Student: The target is the bacterial outer-membrane lipoprotein carrier protein, and the site is a surface of strands bordered by helices and loops. The binder is a nanobody.

Target sequence: MLPALVSLVLPAEIRGTEAPPLEKLLADMQERYEKTGALKGHFIQEVTVKGSKKVEREEGTVYFRNPGRMAWHYEKPKAKKLIIGPKTSWLYVPEDHAVYVQNAESLLKSRLTMRFFTGLGKLREDFQVEYAKPNAVDKDGNPLLVLTPRDPGLGVSRLYLTIGKEDLQVHEVRFTDSYGNLTRVAFRDLKENVAIPDRTFSFRPPKGVEVLHLP

Starting nanobody: QVQLVESGGGLVQAGDSLRLSCAASGRTSGIYAMAWFRQAPGKEREFVAAIRWKDGTTYYADSVRGRFTISKDNAKNTVNLRMNSLKSEDTAIYYCAAMIFGFGGFPSDPDSYNYWGQGTQVTVSS

Predicted starting complex, target first:
Amino acid sequence: MLPALVSLVLPAEIRGTEAPPLEKLLADMQERYEKTGALKGHFIQEVTVKGSKKVEREEGTVYFRNPGRMAWHYEKPKAKKLIIGPKTSWLYVPEDHAVYVQNAESLLKSRLTMRFFTGLGKLREDFQVEYAKPNAVDKDGNPLLVLTPRDPGLGVSRLYLTIGKEDLQVHEVRFTDSYGNLTRVAFRDLKENVAIPDRTFSFRPPKGVEVLHLP
Amino acid sequence: QVQLVESGGGLVQAGDSLRLSCAASGRTSGIYAMAWFRQAPGKEREFVAAIRWKDGTTYYADSVRGRFTISKDNAKNTVNLRMNSLKSEDTAIYYCAAMIFGFGGFPSDPDSYNYWGQGTQVTVSS
Repeated sequence: MLPALVSLVLPAEIRGTEAPPLEKLLADMQERYEKTGALKGHFIQEVTVKGSKKVEREEGTVYFRNPGRMAWHYEKPKAKKLIIGPKTSWLYVPEDHAVYVQNAESLLKSRLTMRFFTGLGKLREDFQVEYAKPNAVDKDGNPLLVLTPRDPGLGVSRLYLTIGKEDLQVHEVRFTDSYGNLTRVAFRDLKENVAIPDRTFSFRPPKGVEVLHLP
Repeated sequence: QVQLVESGGGLVQAGDSLRLSCAASGRTSGIYAMAWFRQAPGKEREFVAAIRWKDGTTYYADSVRGRFTISKDNAKNTVNLRMNSLKSEDTAIYYCAAMIFGFGGFPSDPDSYNYWGQGTQVTVSS
């Protein structure tokens, strides 16, 4: 009589949810990034203030183009656009009838999470990367990464990522600021290599919009 | 342009209270957050407290939590810092700052702030 039923049940190792070696995952993500010239999706941004049950939620459409270009079209609850081109960034606030303009490099110098989104192909230059503990994957088998900034002065101790197991794109970023507020950015309906016009990553002010250059 | 003017600094004794004010003028409708930083002689500028303009969410450095209170007055476009139980190590020039662009910015990072006041001296003697 074979106790093979116990041997055939290797359930912990045969769940199809084990994480690959970290260096392989990072290499595969880099290869996917290099093959992905542009990315479009829906985003959800939520901020949970420490000690409060209120969650501030914003959502809209986001566009990425390598290298370093992105456009965030906030649609709900109120419209605004954050656009980062190769040299210039724009924050368009229709409610103010204004656009705030800043040099893109100056914006990215202090904005670690923005650098993260613009530098996805070079994560290890700005971050030490490891699998989350105790579980390297979520319940659906998506890898869970922890990124520690190499520059400790940027106000964020860690970023927590969920990576899509099949598309190798970032599906979610979470971080807690030094005061305990949790920010979550989740992406949905990601579409790779869609046609995105170059003008998406720049901004021409409509008539009546004041241009305010930030120092 | 946004102009920030601090007031309320001075010389006080350890244990005293003091209230700083920062008045914002000019194009203020886009302010996302305002903050206080301080710089003691021979030290780097350090974060003290910040307040998000829209919802009043407050942030404090550990060194001042429980002693200092940041608040805002929307009608006057001012932000205030009530400083209780002052210590000699609170001696510094206190600067008001304003952040226009909130996404990716952090309250404790001075590079996240676009506009700065000239500062007001606070001196705490033993």

How do they meet?

Tutor: Nothing here is measured; both structures and outcomes are computed predictions. Numbering runs sequentially along each chain, not by an antibody scheme. In CDR3, Phe101 and Phe103 lie against target Leu82 and its neighbours, and Phe106 against target Phe175. Binder Arg27 and Arg52 form salt bridges with target Glu210 and Glu56, respectively.

Student: What happens with R27Q and G105W?

Tutor: The predicted effect is negative. Arg27 in CDR1 normally pairs with target Glu210 and rests on Leu212, while Gly105 in CDR3 grazes target Arg111. The mutant cannot be placed reliably, so lost charge and added bulk are only possible causes.

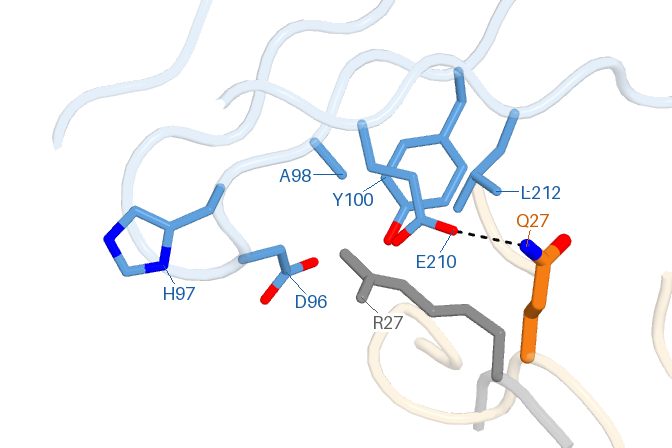
R27Q is shown with the old side chain gray, the new one orange, and target residues, including Glu210 and Leu212, blue. These views use one predicted model apiece and draw its polar contacts as dashes; the text goes by what most predictions agree on, which may be fewer bonds.

Student: And G30I with G105P?

Tutor: This mutant scores below the starting design. Gly30 in CDR1 starts out just brushing target Asp96 and Tyr100. Replacing two glycines may restrict the loops, but there is no trustworthy model of the new contacts.

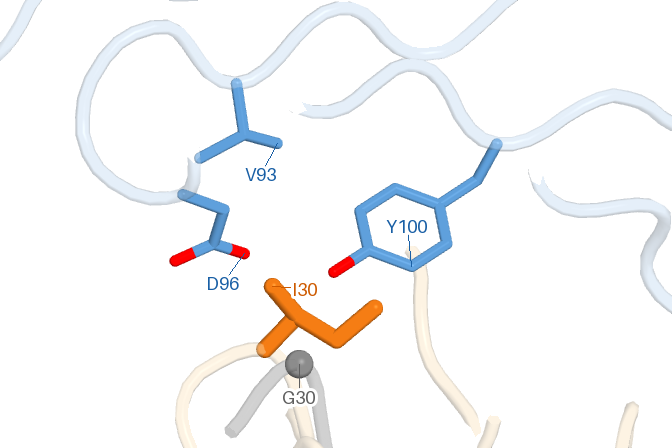
G30I appears with target Val93, Asp96 and Tyr100.

Student: What about T57R and D111G?

Tutor: The prediction is essentially unchanged, so the starting sequence remains the working design. In CDR2, position 57 trades contact with target Val49 for target Lys54 and a salt bridge to Glu56. Binder Gly111 keeps the backbone hydrogen bond to target Ser110 but loses the aspartate's packing there. Gains and losses may cancel.

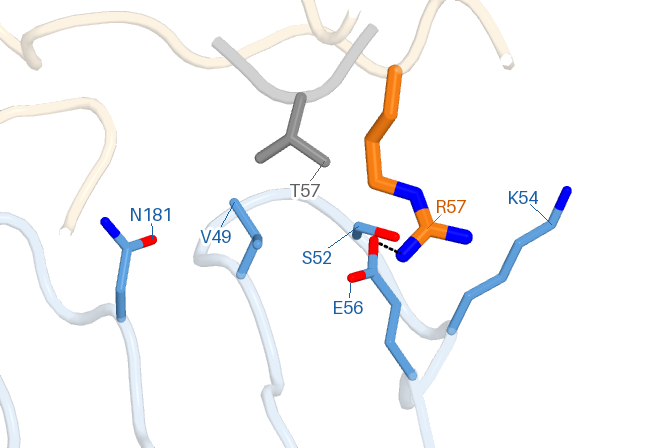
T57R is shown with target Val49, Lys54 and Glu56.

Student: How do M34I, P107Y, D109T and S112D fare together?

Tutor: They give a predicted gain, and all four enter the working design. Binder Asp112 keeps serine's backbone hydrogen bond to target Arg111 and adds packing and a salt bridge. Position 34 has no steady contact either way, Tyr107 just reaches target Glu56, and position 109 stays marginal, near target Leu154. Elsewhere, binder Asp62 pairs with target Lys50. The new charge pairs are a plausible cause, though no substitution is isolated.

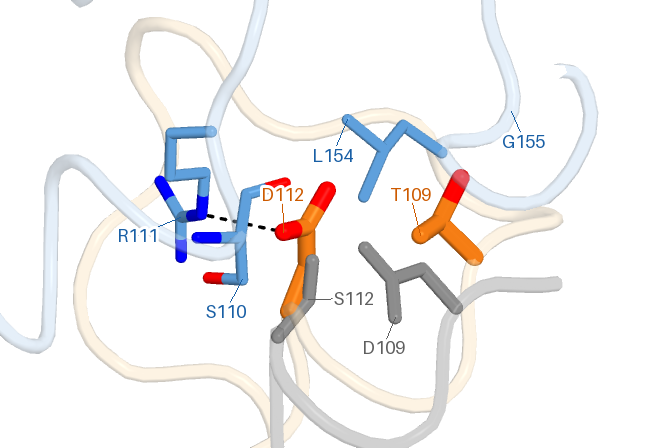
S112D and D109T appear with target Ser110, Arg111, Leu154 and Gly155.

Student: What do Y59P and D111G do?

Tutor: The mutant is predicted to bind more tightly and becomes the working design. Pro59 in CDR2 still rests on target Val49 but lacks tyrosine's hydrogen bond to target Glu56, and Gly111 gives up most of the contact with target Ser110. These contacts do not explain the gain.

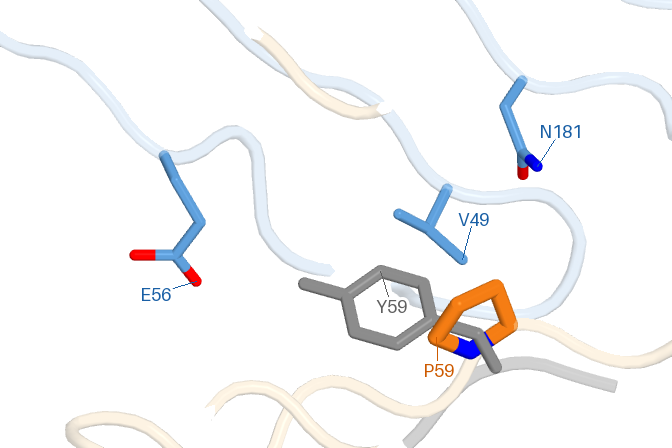
Y59P is shown with target Val49, Glu56 and Asn181.

Student: And D55G with D112E?

Tutor: That pair is predicted to destabilize the complex. Binder Gly55 gains a backbone hydrogen bond to target Lys54, where aspartate has no steady contact. Glu112 retains the salt bridge to target Arg111 but loses the hydrogen bond to target Ser110 and the backbone one to Arg111. The shorter aspartate may fit better, although a looser CDR2 could also contribute.

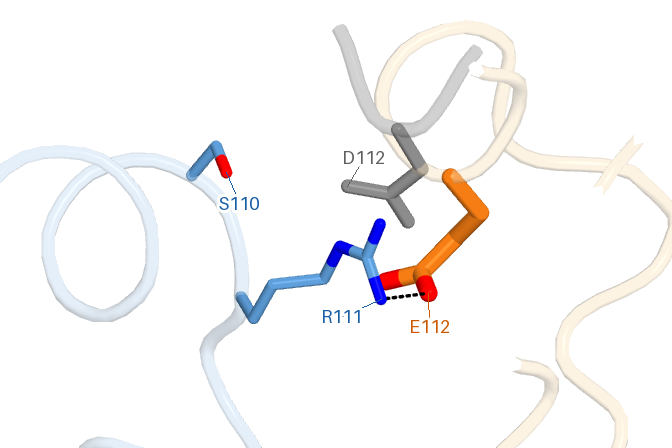
D112E appears with target Ser110 and Arg111.

Student: What comes of F101W and S108P?

Tutor: A predicted loss. Trp101 still meets target Leu82, Leu91 and Leu107 and now leans on Arg111, but it loses phenylalanine's contacts with target Trp90, Tyr100 and Leu214. Position 108 touches target Tyr179 either way. The larger ring may sit less well, or proline may strain the loop.

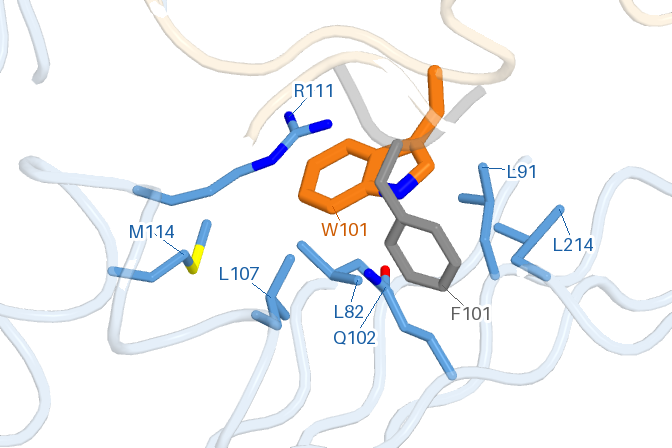
F101W is shown with target Leu82, Leu91, Leu107 and Arg111.

Student: How about I100W and G102L?

Tutor: The predicted effect is positive, and both join the working design. Binder Trp100 meets the same target residues as isoleucine, Tyr100 and Leu214, with a broader surface. Where Gly102 only skims target Arg111, Leu102 packs against target Val47 and makes a backbone hydrogen bond to Gln45. Binder Phe103 also gains contacts with target Met70 and Thr113. Fuller burial of nonpolar surface probably helps, though the credit cannot be divided.

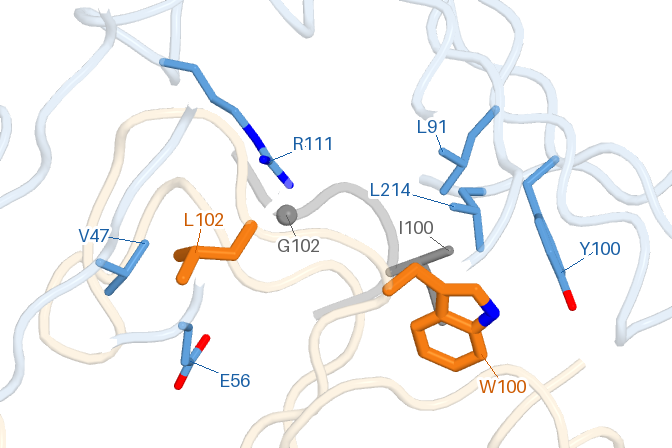
I100W and G102L appear with target Val47, Tyr100, Arg111 and Leu214.

Student: What happens with G30N and F101D?

Tutor: This mutant scores far below the working design. Asn30 gains a hydrogen bond to target Asp96, but Asp101 loses the ring's packing against target Leu82 and Leu91, along with the backbone bond to Arg111. Putting a charge beside leucines is the likely cost, since they cannot replace the water it gives up.

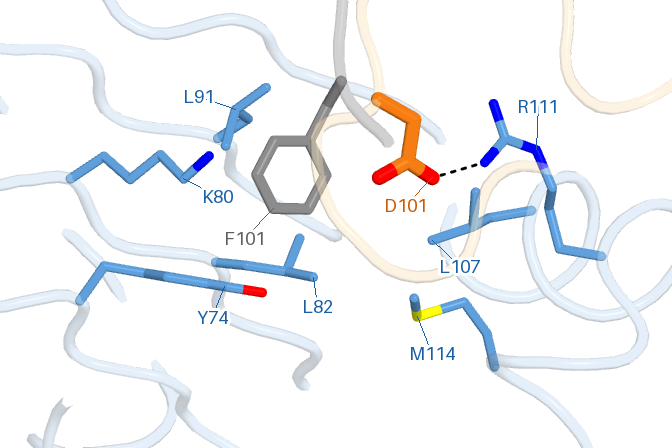
F101D is shown with target Leu82, Leu91 and Arg111.

Student: And P59L with L102F?

Tutor: It is predicted to bind more weakly. Leu59 and Phe102 keep their respective target partners, Val49 and Val47, but the backbone bond to target Gln45 disappears, as do hydrogen bonds from binder Tyr32 and Tyr107 to target Glu56. Extra bulk may nudge these polar groups out of line.

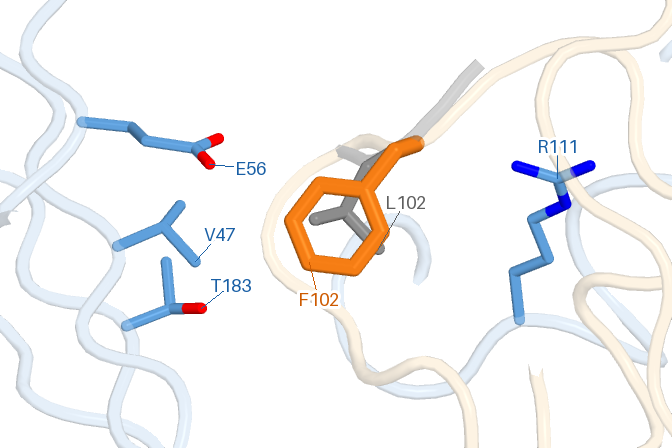
L102F appears with target Val47, Glu56, Arg111 and Thr183.

Student: What do F101I and Y107N give?

Tutor: A large predicted loss. Ile101 still touches target Leu82 and Leu91 but lacks the backbone bond to Arg111. In the working design, Tyr107 lies against target Val49 and hydrogen-bonds to Glu56; Asn107 does neither and scarcely reaches target Asp177. Being nonpolar may not suffice at 101, and asparagine seems too short at 107, but either could dominate.

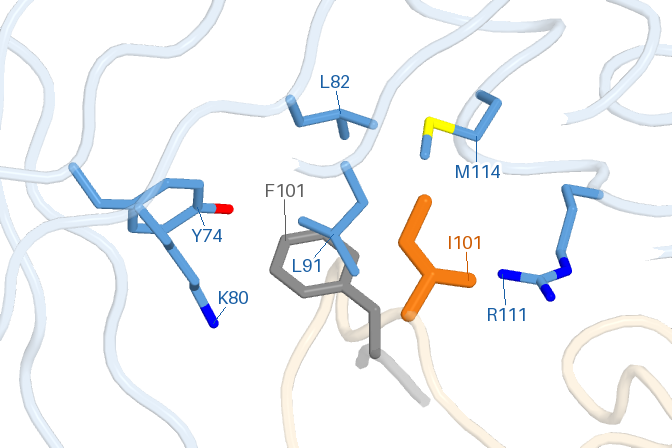
F101I is shown with target Leu82, Leu91, Arg111 and Met114.

Student: What about G30Y and P59G?

Tutor: The predicted effect is strongly negative. Tyr30 turns a glancing contact into packing against target Asp96, Ala98, Tyr100 and Leu212, while Gly59 lets go of target Val49. The nanobody shifts, separating its Phe101 from target Leu82 and breaking its Tyr32 bond to target Glu56. The new ring may displace the binder, or glycine may loosen CDR2.

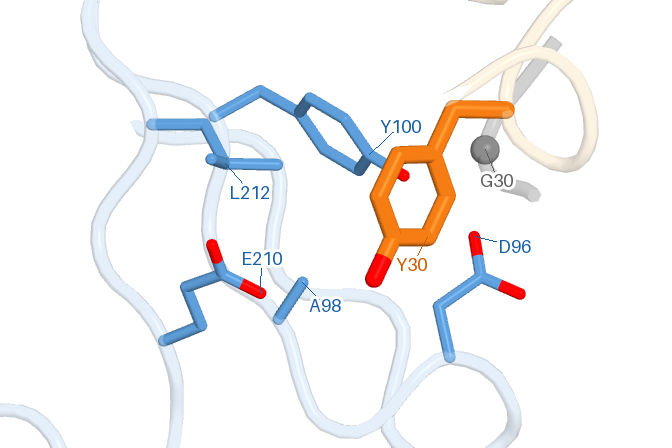
G30Y appears with target Asp96, Ala98, Tyr100 and Leu212.

Student: How does the mutant with Y32W, F106I, G111E and Y115L compare?

Tutor: It scores below the working design. Trp32 loses tyrosine's hydrogen bond to target Glu56. Ile106 keeps target Phe175 and Asp177 but exchanges Thr176, Asn181 and Leu182 for Gly155 and Val156. Glu111 packs against target Ser110 in place of a backbone bond, and Leu115 retains target Pro215. The missing hydroxyl at 32 and ring at 106 are plausible causes, but four substitutions blur the answer.

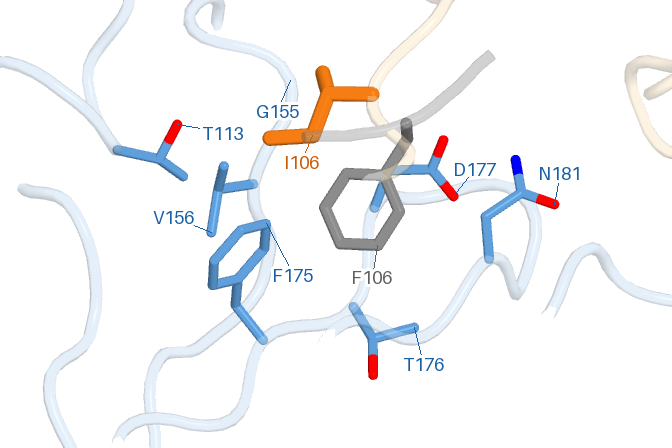
F106I is shown with target Val156, Phe175, Asp177 and Asn181.

Student: And R52N with F106S?

Tutor: Together they are predicted to destabilize the complex. Asn52 offers target Glu56 a hydrogen bond instead of arginine's salt bridge and packing. Ser106 keeps only target Asp177 from the patch that phenylalanine covers. Both weaker charge pairing and reduced burial could matter.

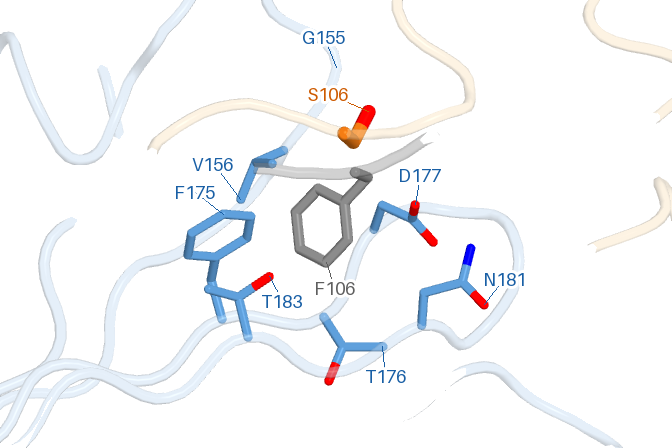
F106S appears with target Phe175, Thr176, Asp177 and Asn181.

Student: Which design comes out best overall?

Tutor: The one carrying M34I, Y59P, I100W, G102L, P107Y, D109T, D111G and S112D. It scores far above the start, and its interface is predicted with confidence.

Final sequence: QVQLVESGGGLVQAGDSLRLSCAASGRTSGIYAIAWFRQAPGKEREFVAAIRWKDGTTPYADSVRGRFTISKDNAKNTVNLRMNSLKSEDTAIYYCAAMWFLFGGFYSTPGDYNYWGQGTQVTVSS

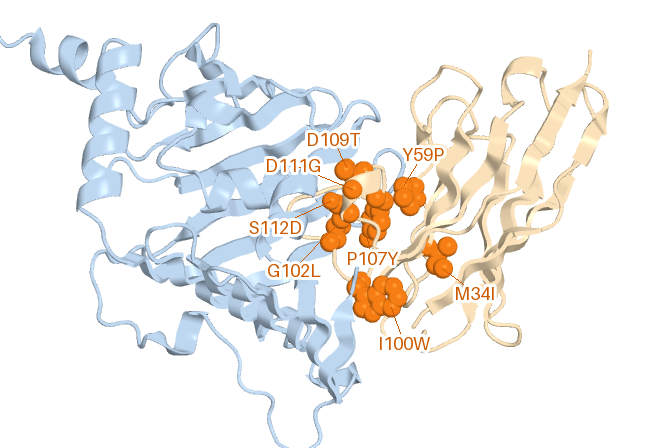
The whole final complex shows the target pale blue, the binder pale orange, and side chains that differ from the start as orange spheres.

Student: So what does this target want from a binder?

Tutor: The predictions favor a nonpolar CDR3 core: Trp100 against target Tyr100 and Leu214, Phe101 against target Leu82 and Leu91, Leu102 against target Val47, and Phe106 against target Phe175. Binder Phe103 nestles among target Met70, Trp72, Met114 and Phe117, though no mutant tests it.

Around that core, they favor matched polar partners: a short acidic side chain at 112 for target Arg111, and binder Arg52, Tyr32 and Tyr107 for target Glu56. They also favor keeping Arg27 by target Glu210 and proline at 59 by target Val49.

They disfavor replacing Phe101, especially in the mutants with aspartate or isoleucine, as well as shrinking 106 or 107, enlarging Leu102, and replacing binder Gly30 or Gly105. Because every mutant combines substitutions, each of these preferences remains an inference.